The target is a gas vesicle protein from the Patescibacteria group.

Target sequence: MISQVRDKVRKFLKETLEAEGEVRVVEIDKTNDGWEAIAEVAEINQYLATIKPEYRVFEKRLYTVKLNSDLEVSSYRQGGGGEKAREE

Starting nanobody, numbered sequentially along the chain: QVQLVETGGGLVQAGGSLRLSCAASGNIFSIVDMGWFRQAPGKQRELVAAIIDDGLTVYADSVKGRFTISRDNTKGSVYLQMNSLKPEDTAVYYCAAELPGSKNLTPDYWGRGTQVTVSS

Co-folded model of the target and the binder:
């Protein structure tokens, strides 16, 4: 159940962001309508990678993902906690 | 197979504390999630708290700040420290566990339950 939320969030963010780095779920909350998770994603700094390939640097960014009670992702946003989710 | 046995339930006055313990046996090193659910008479079973093997925890809003879940992976045990108990916490508390790769929306294994009764 909780590990299923974590795994779905990791898969969703890895695919949606085309992330080459690690996706690590750091917080899960049960909501009335389902679940809310915060994940840390290692993403390539595109400006540095464009300058030289040896400048491939991972930067850690936070994302908030909401899921319904059927464990389907309903929205996500960049940022952790307290802000409105980006609707897709 | 995994078997779960709850202990630590009982009768306590409001404002008191209880600590529930759940011992797992069998294939305990395959367990990913462990947690506590509760069911009051005439109500549906609800999640109270859960913890996964990397230490991530989840709490129901009604128990946040009062209940603390912890886990001993070497023993296959999970614990629920319940402080500031209220009559509304009265229920049968069930230990539950889930294995990797489960596609069920509910846990795979359940204990027999332990009664917690909070008197006013």
């Amino acid at each position: 159940m909780i590990s299923q939320v974590r795994d779905k969030v990791r898969k969703f963010l890895k695919e949606t962001l085309e992330a080459e780095g690690e996706v690590r779920v750091v917080e899960i909350d049960k909501t009335n309508d389902g679940w809310e998770a915060i994940a840390e994603v290692a993403e390539i700094n595109q400006y540095l990678a464009t300058i030289k390939p040896e400048y491939r640097v991972f930067e850690k960014r936070l994302y908030t993902v909401k899921l319904n009670s059927d464990l389907e992702v309903s929205s996500y946003r960049q940022g952790g906690g307290g802000e409105k989710a980006r609707e897709e | 197979q995994v078997q779960l046995v709850e202990t630590g339930g009982g009768l306590v006055q409001a404002g008191g504390s209880l600590r529930l313990s759940c011992a797992a046996s069998g294939n305990i090193f395959s367990i990913v999630d462990m947690g506590w659910f509760r069911q009051a008479p005439g109500k549906q079973r609800e999640l109270v708290a859960a913890i996964i093997d990397d230490g991530l925890t989840v709490y129901a809003d009604s128990v946040k700040g009062r209940f603390t879940i912890s886990r001993d992976n070497t023993k296959g045990s999970v614990y629920l420290q319940m402080n500031s108990l209220k009559p509304e916490d009265t229920a049968v508390y069930y230990c539950a566990a889930e294995l990797p790769g489960s596609k069920n929306l509910t846990p795979d294994y359940w204990g027999r339950g332990t009664q917690v009764t909070v008197s006013s």

All the structures and changes in binding described here come from computation, and none from measurement.

The first mutant is D54Y, in the binder's CDR2, where the aspartate forms a salt bridge with R6 on a target helix. The substitution is predicted to weaken binding, and the starting design remains the incumbent. The mutant cannot be placed on the target with confidence. Tyrosine has no negative charge to offer the arginine, which is the likely cost.

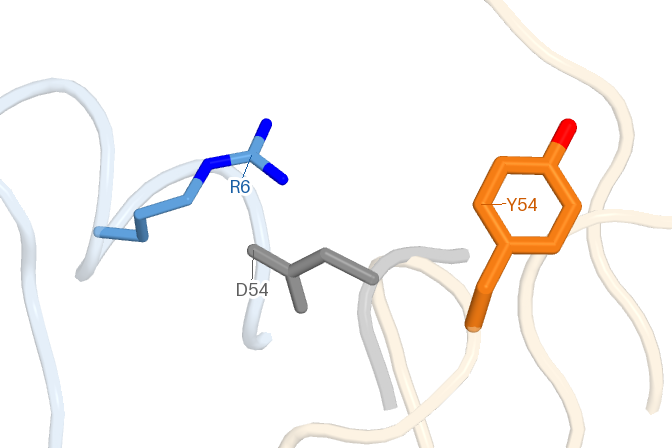
Binder substitution D54Y beside target R6, with the old side chain gray, the new one orange and the target blue, as in all the close-ups. The close-ups each come from a single predicted structure, whose polar contacts are dashed; the text goes by what most predictions agree on, which may be fewer bonds.

Next come L56F and S102R. Binder L56 lies against the target's strand at V26, E27 and I28, while S102, in CDR3, only grazes target Q4. Under this pair, predicted binding is worse. No reliable docking emerges, so I can only guess that a ring crowds the strand or that arginine fits poorly near Q4.

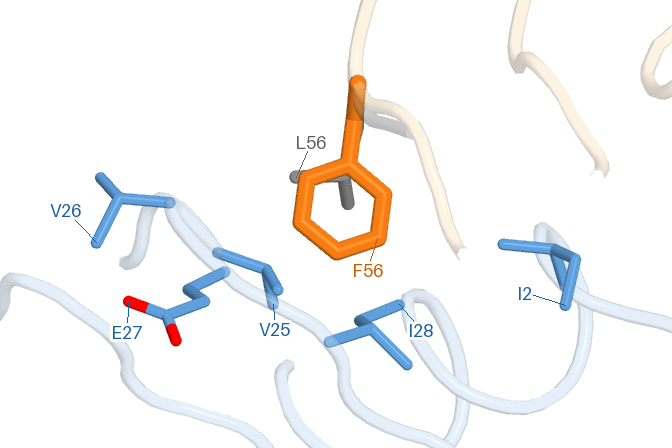
L56F, laid onto the incumbent's pose, with target I2 and V25 to I28.

The third mutant combines V32L, A50M, V58N and N104K. Binder V32, in CDR1, brushes target S3 and R6. In CDR2, A50 rests on target I2, and V58 on I2 and I28, while the backbone of N104 in CDR3 hydrogen-bonds to target Q4. The way I read the prediction, this is a loss for binding. The binding mode becomes uncertain. Extra bulk and a polar amide beside the target's isoleucines are plausible causes, though neither is isolated.

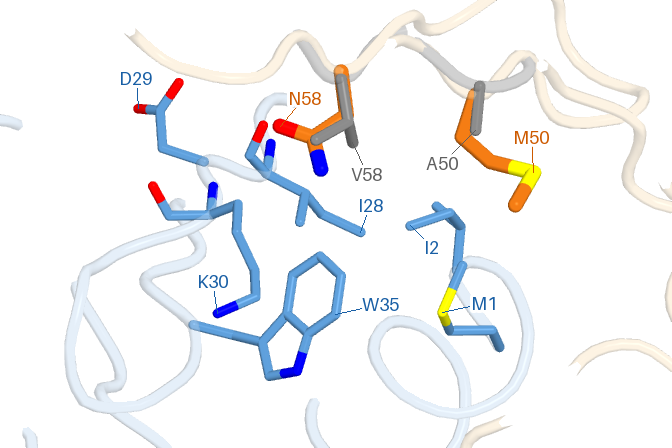
V58N and A50M, laid onto the incumbent's pose, with target M1, I2, I28, D29, K30 and W35.

T106D changes a CDR3 threonine that has no lasting contact with the target. It has essentially no effect on predicted binding, and the incumbent stays. The aspartate also keeps clear of the target, which probably explains why its charge is tolerated.

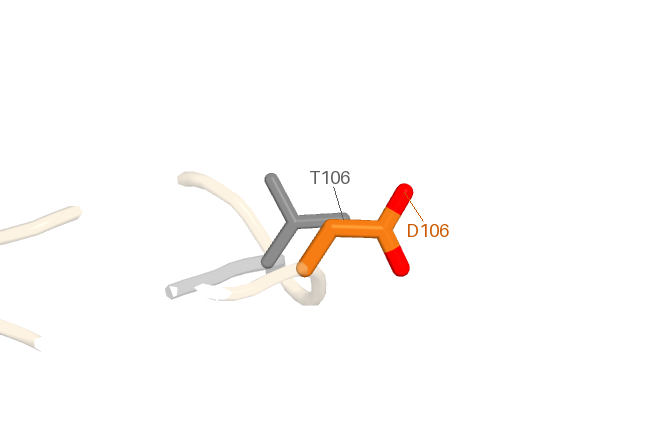
T106D, with no target residue close enough to draw.

Now take D53Q, D54H, E98T and K103Q together. Both binder aspartates pair with target R6. E98, in CDR3, lies against target M1 and hydrogen-bonds to its backbone and to Q4, a residue that binder K103 only skims. With these substitutions, computed binding is worse. The model finds no convincing arrangement for the complex. Removing so many of the acids that face the start of the target chain is a likely reason, but the blame cannot be divided.

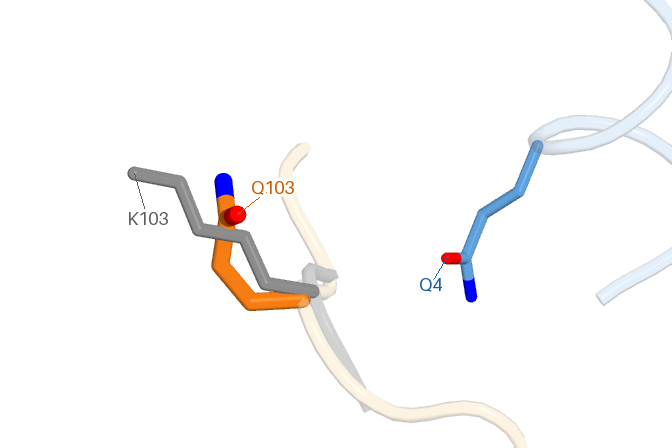
K103Q, laid onto the incumbent's pose, near target Q4.

D54H is then tested alone, again replacing an aspartate that pairs with target R6. As I see it, the prediction is a loss for binding. The placement is again doubtful. Histidine and tyrosine are both largely uncharged rings, so their shared result suggests that the starting design needs a small acid here.

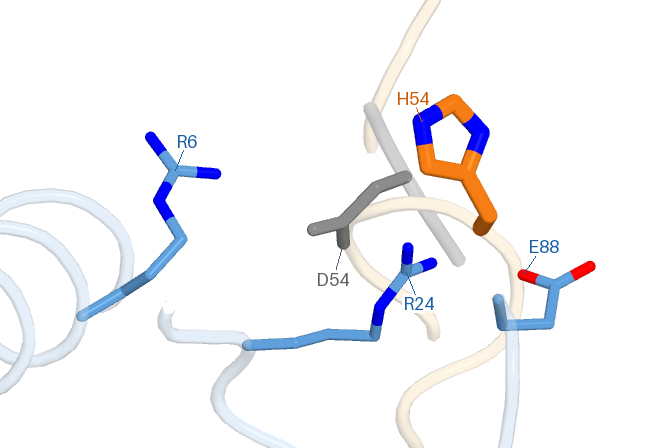
D54H with target R6, R24 and E88.

L105F alters the CDR3 leucine that leans on L71 in a target loop. It is predicted to weaken binding. There is no trustworthy complex to inspect, and since phenylalanine is also hydrophobic, I suspect shape matters more than polarity in this result.

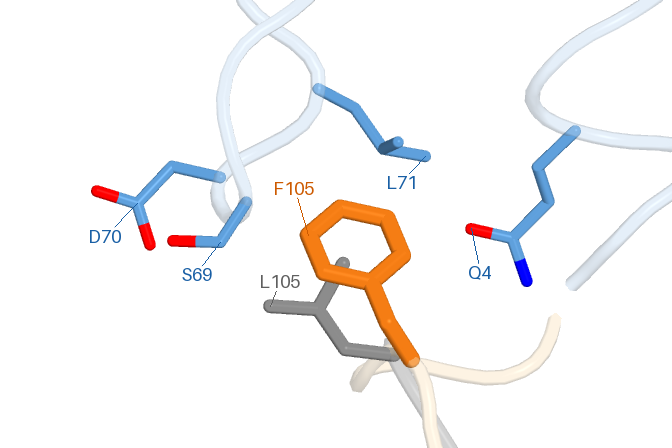
L105F with target Q4, S69, D70 and L71.

The next mutant pairs D33Y with D54Q. Binder D33, in CDR1, sits against target S3 and hydrogen-bonds to it and to the backbone of I2 and S3; D54 is the partner of target R6. Here modelled binding is worse, and the nanobody has no well-defined position. Tyrosine probably cannot reproduce the compact carboxylate's bonds, but losing the acid at 54 could be explanation enough.

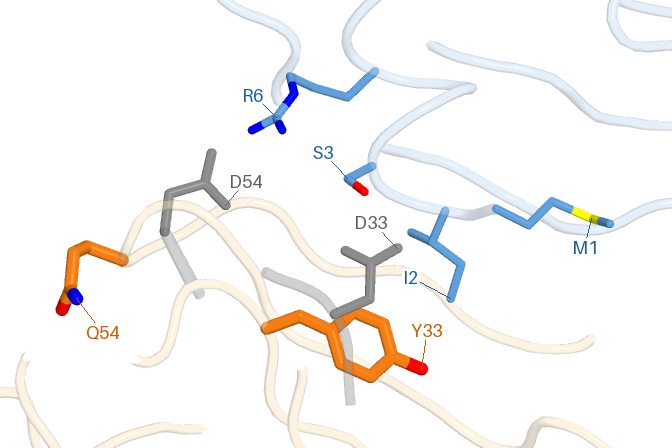
D33Y and D54Q with target M1, I2, S3 and R6.

I52L comes with S102G. Binder I52, in CDR2, nestles against target I2, S3 and R6, and S102 just reaches target Q4. To my eye, the pair is a non-event for predicted binding, and it is not kept. L52 retains I2 and R6 but lets go of S3, and G102 makes no persistent contact. Binder D33 loses its hydrogen bonds to I2 and S3, while binder L47 gains contact with target I2, and L56 with R6 and V25. Those gains and losses may roughly cancel.

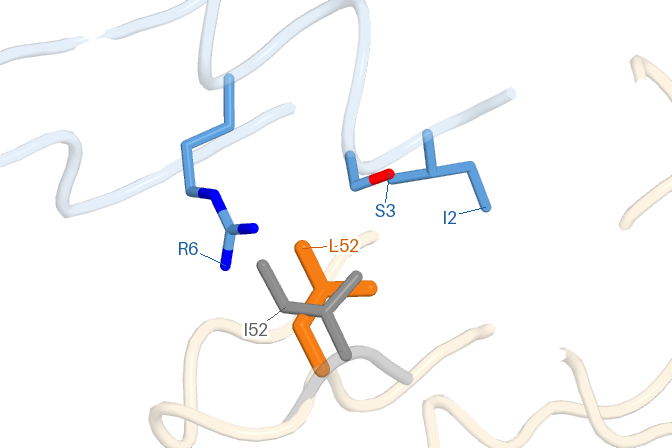
I52L with target I2, S3 and R6.

V32E and V58A change the binder valine at the fringe of target S3 and R6 and the one resting on target I2 and I28. Together they greatly improve predicted binding, and this mutant becomes the incumbent. E32 lies against S3 and forms a salt bridge with R6, while binder D53 gives up its own. A58 still touches both isoleucines, binder L47 reaches target K30, and L56 adds target R6 and V25. I infer that glutamate is well placed for the arginine and that alanine may let the strand settle closer, although this mutant cannot separate the effects.

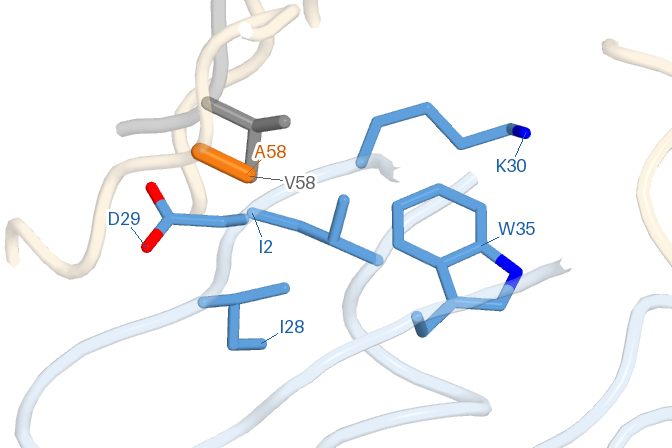
V58A with target I2, I28, D29, K30 and W35.

N104S replaces the CDR3 asparagine whose backbone bonds to target Q4. Under this substitution, predicted binding is essentially unaffected, so the incumbent stands. Serine makes the same bond, as one would expect when the main chain supplies it.

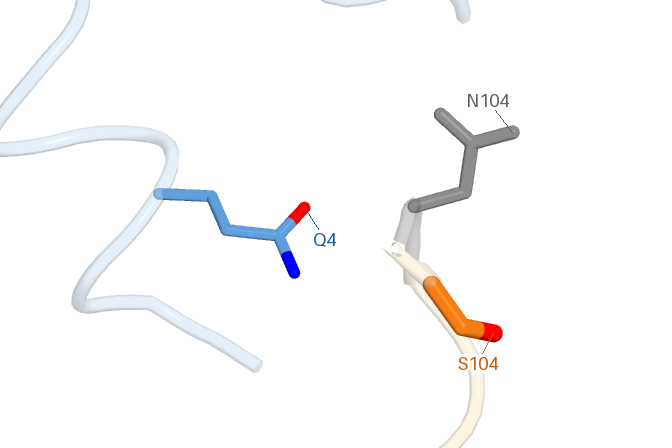
N104S beside target Q4.

P100R changes a CDR3 proline with no sustained target contact. I read it as a gain for predicted binding, and it is carried forward in the new incumbent. The arginine makes no sustained contact either. An unfavorable approach between binder D61 and target D29 disappears, but the contacts do not really explain the gain. Altered loop flexibility or overall charge might contribute.

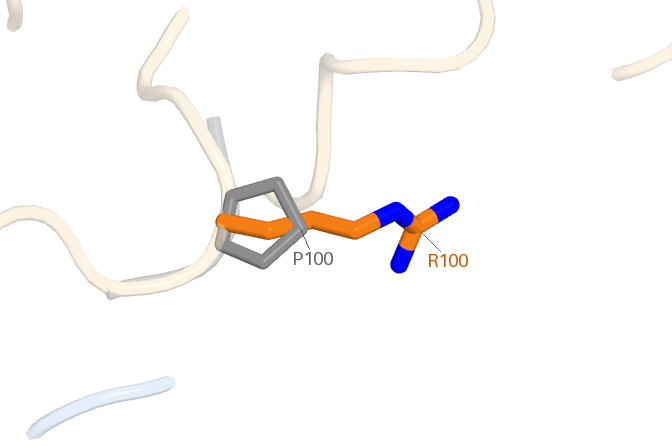
P100R, with no target residue within drawing range.

The following mutant carries E32K, K103Y, N104R and L105F. Binder E32 touches target S3 and pairs with R6, K103 grazes target Q4, N104 bonds to Q4 through its backbone, and L105 meets target L71. The set is predicted to weaken binding sharply. K32 keeps S3 but loses the salt bridge, Y103 remains peripheral, and R104 loses the backbone bond, although F105 contacts both Q4 and L71. Binder D33 and P107 slip off target M1, D33 also loosens against S3, and binder D61 again approaches target D29. Charge reversal beside R6 is my main suspect, with the CDR3 changes possibly adding to it.

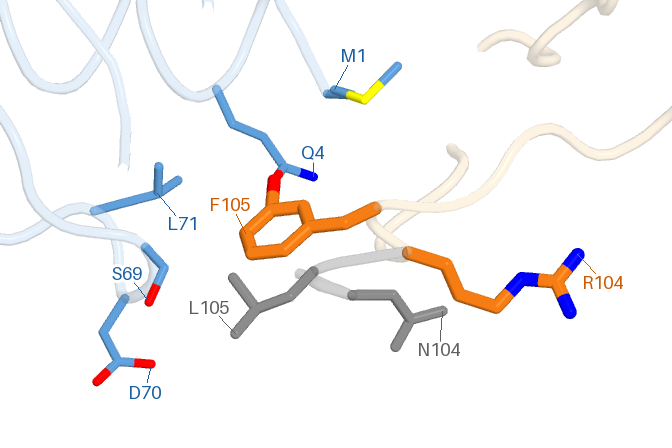
L105F and N104R with target M1, Q4, S69, D70 and L71.

L99R is tried with N104S. Binder L99, in CDR3, does not engage the target, and N104 has its backbone bond to target Q4. Computed binding is about the same under this pair, and the incumbent is retained. R99 stays out of contact and S104 preserves the bond, so the target probably sees little difference.

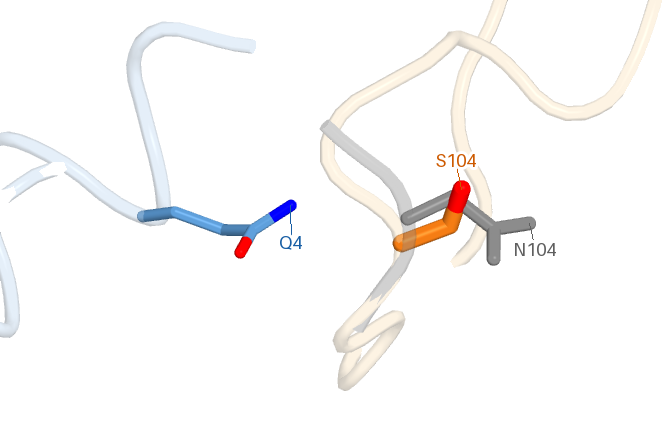
N104S, in the mutant that also carries L99R, with target Q4.

Then come I52A, T57Y, N104T and L105E. Binder I52 covers target I2, S3 and R6, and T57, also in CDR2, brushes target I2 and I28. N104 bonds to target Q4, and L105 rests on target L71. My reading of the prediction is a large loss for binding. A52 reaches only I2, and E105 trades a hydrophobic contact for a position near the like charge of target D70. Y57 remains marginal and T104 keeps the backbone bond, while binder D33 loses its packing with target M1, and A58 with I2. Lost packing at 52 and repulsion at 105 are the likeliest causes.

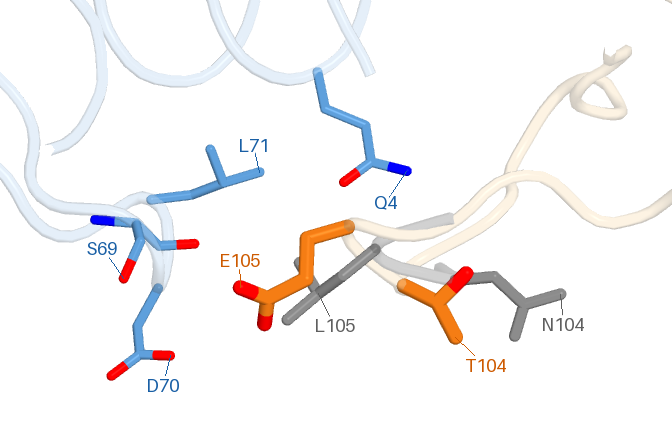
L105E and N104T with target Q4, S69, D70 and L71.

E32L alone replaces the binder glutamate that touches target S3 and pairs with R6. It weakens predicted binding. Leucine keeps the S3 contact but cannot make the salt bridge. Binder S102 also loses a backbone bond to target Q4, while binder D61 gains one to target K30 and nears D29. With valine, lysine and leucine all found in poorer designs, this is good evidence that the negative charge at 32 matters.

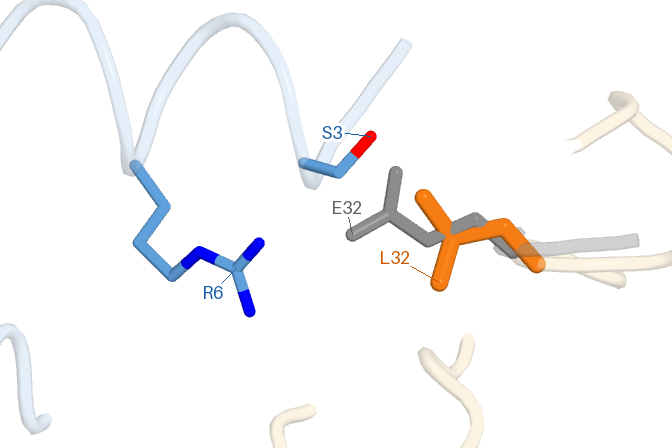
E32L with target S3 and R6.

Another mutant joins A58G, L99R, N104S and T106D. Binder A58 touches target I2 and I28, N104 bonds through its backbone to target Q4, and L99 and T106 stand clear. Under this combination, predicted binding is better, and all four substitutions pass into the new incumbent. G58 only skims the isoleucines, S104 keeps its bond, and R99 and D106 remain out of contact. Binder Y59 now bonds backbone to backbone with target I28, as does binder D61 with K30, despite lying near target D29. Removing the side chain at 58 may let the main chains close up. The other substitutions were neutral in earlier mutants, which points toward glycine without proving it responsible.

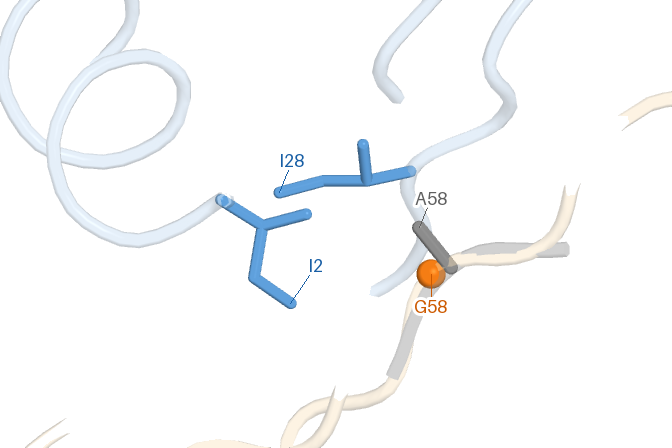
A58G with target I2 and I28.

A50F, L56P, E98I and L105W are tested together. Binder A50 sits against target M1 and I2, and L56 against R6, V25, V26 and I28. E98 hydrogen-bonds to the target's M1 backbone and Q4, and L105 contacts Q4 and L71. I take the prediction as a heavy loss for binding. No dependable complex is found. The large rings could crowd the target, proline could distort CDR2, and isoleucine cannot supply glutamate's hydrogen bonds, so several explanations compete.

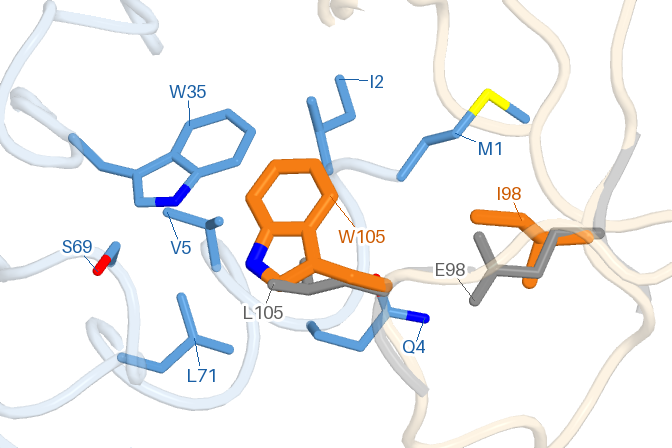
L105W and E98I, laid onto the incumbent's pose, with target M1, I2, Q4, V5, W35, S69 and L71.

G35Y, I52L, L56F and S104V make up the next mutant. Binder G35, in CDR1, lies at the edge of contact with target M1, I52 meets target I2, S3 and R6, L56 spans R6 and the strand, and S104 bonds to target Q4. These substitutions are predicted to weaken binding severely. The docking is too uncertain to assign new contacts. Since I52L was tolerated in an earlier mutant, I suspect the rings at 35 and 56, though neither is tested alone.

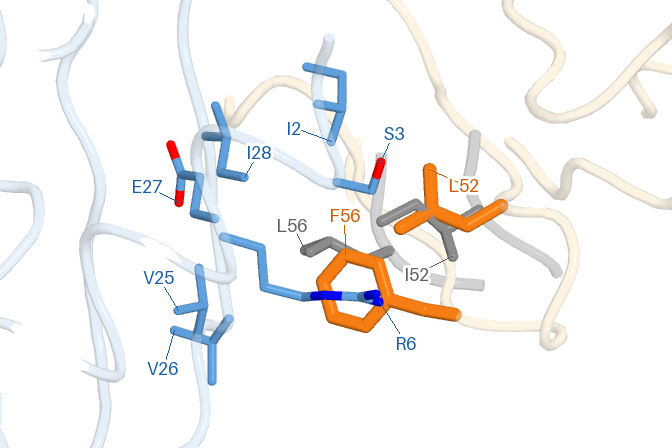
L56F and I52L with target I2, S3, R6 and V25 to I28.

The best design overall therefore carries V32E, V58G, L99R, P100R, N104S and T106D. It is predicted to bind far better than the starting nanobody, with a confidently modelled interface.

Final sequence: QVQLVETGGGLVQAGGSLRLSCAASGNIFSIEDMGWFRQAPGKQRELVAAIIDDGLTGYADSVKGRFTISRDNTKGSVYLQMNSLKPEDTAVYYCAAERRGSKSLDPDYWGRGTQVTVSS

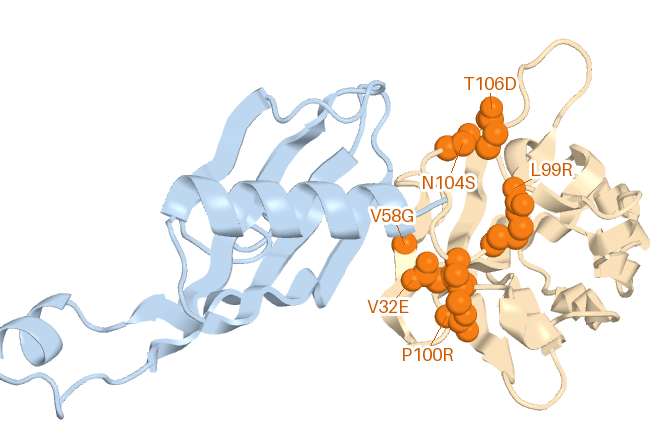
The whole final complex, with the target pale blue, the binder pale orange and the side chains that differ from the start as orange spheres.

What the predictions favor against this target is a binder that surrounds the start of its chain with acids and modest hydrophobic side chains. Binder E32 pairs with target R6, D33 hydrogen-bonds to M1, I2 and S3, and E98 to M1 and Q4. Binder F37, A50, A96 and P107 gather around target M1, with A50 and I52 against I2. D54 is worth keeping too, since replacing it hurt the starting design's predicted binding, although its salt bridge is not among the final contacts.

Along the target's strand, the models favor leucine at binder position 56 and very little side chain at 58, with the backbones of Y59 and D61 bonding to target I28 and K30. In the framework, K64 pairs with target E27 and D29, and L47 rests on W35. In CDR3, L105 suits target L71, and the backbones at 102 and 104 hold Q4, with asparagine or serine serving equally at 104. Arginine at 100 is favored for unclear reasons, while 99 and 106 tolerate charge.

The predictions argue against losing the acid at binder position 32 and against aromatic rings at 54 or 105. On the weaker evidence of combined substitutions, they also disfavor added bulk at 33, 35, 50 or 56, trimming I52, removing E98, and placing an acid at 105 beside target D70.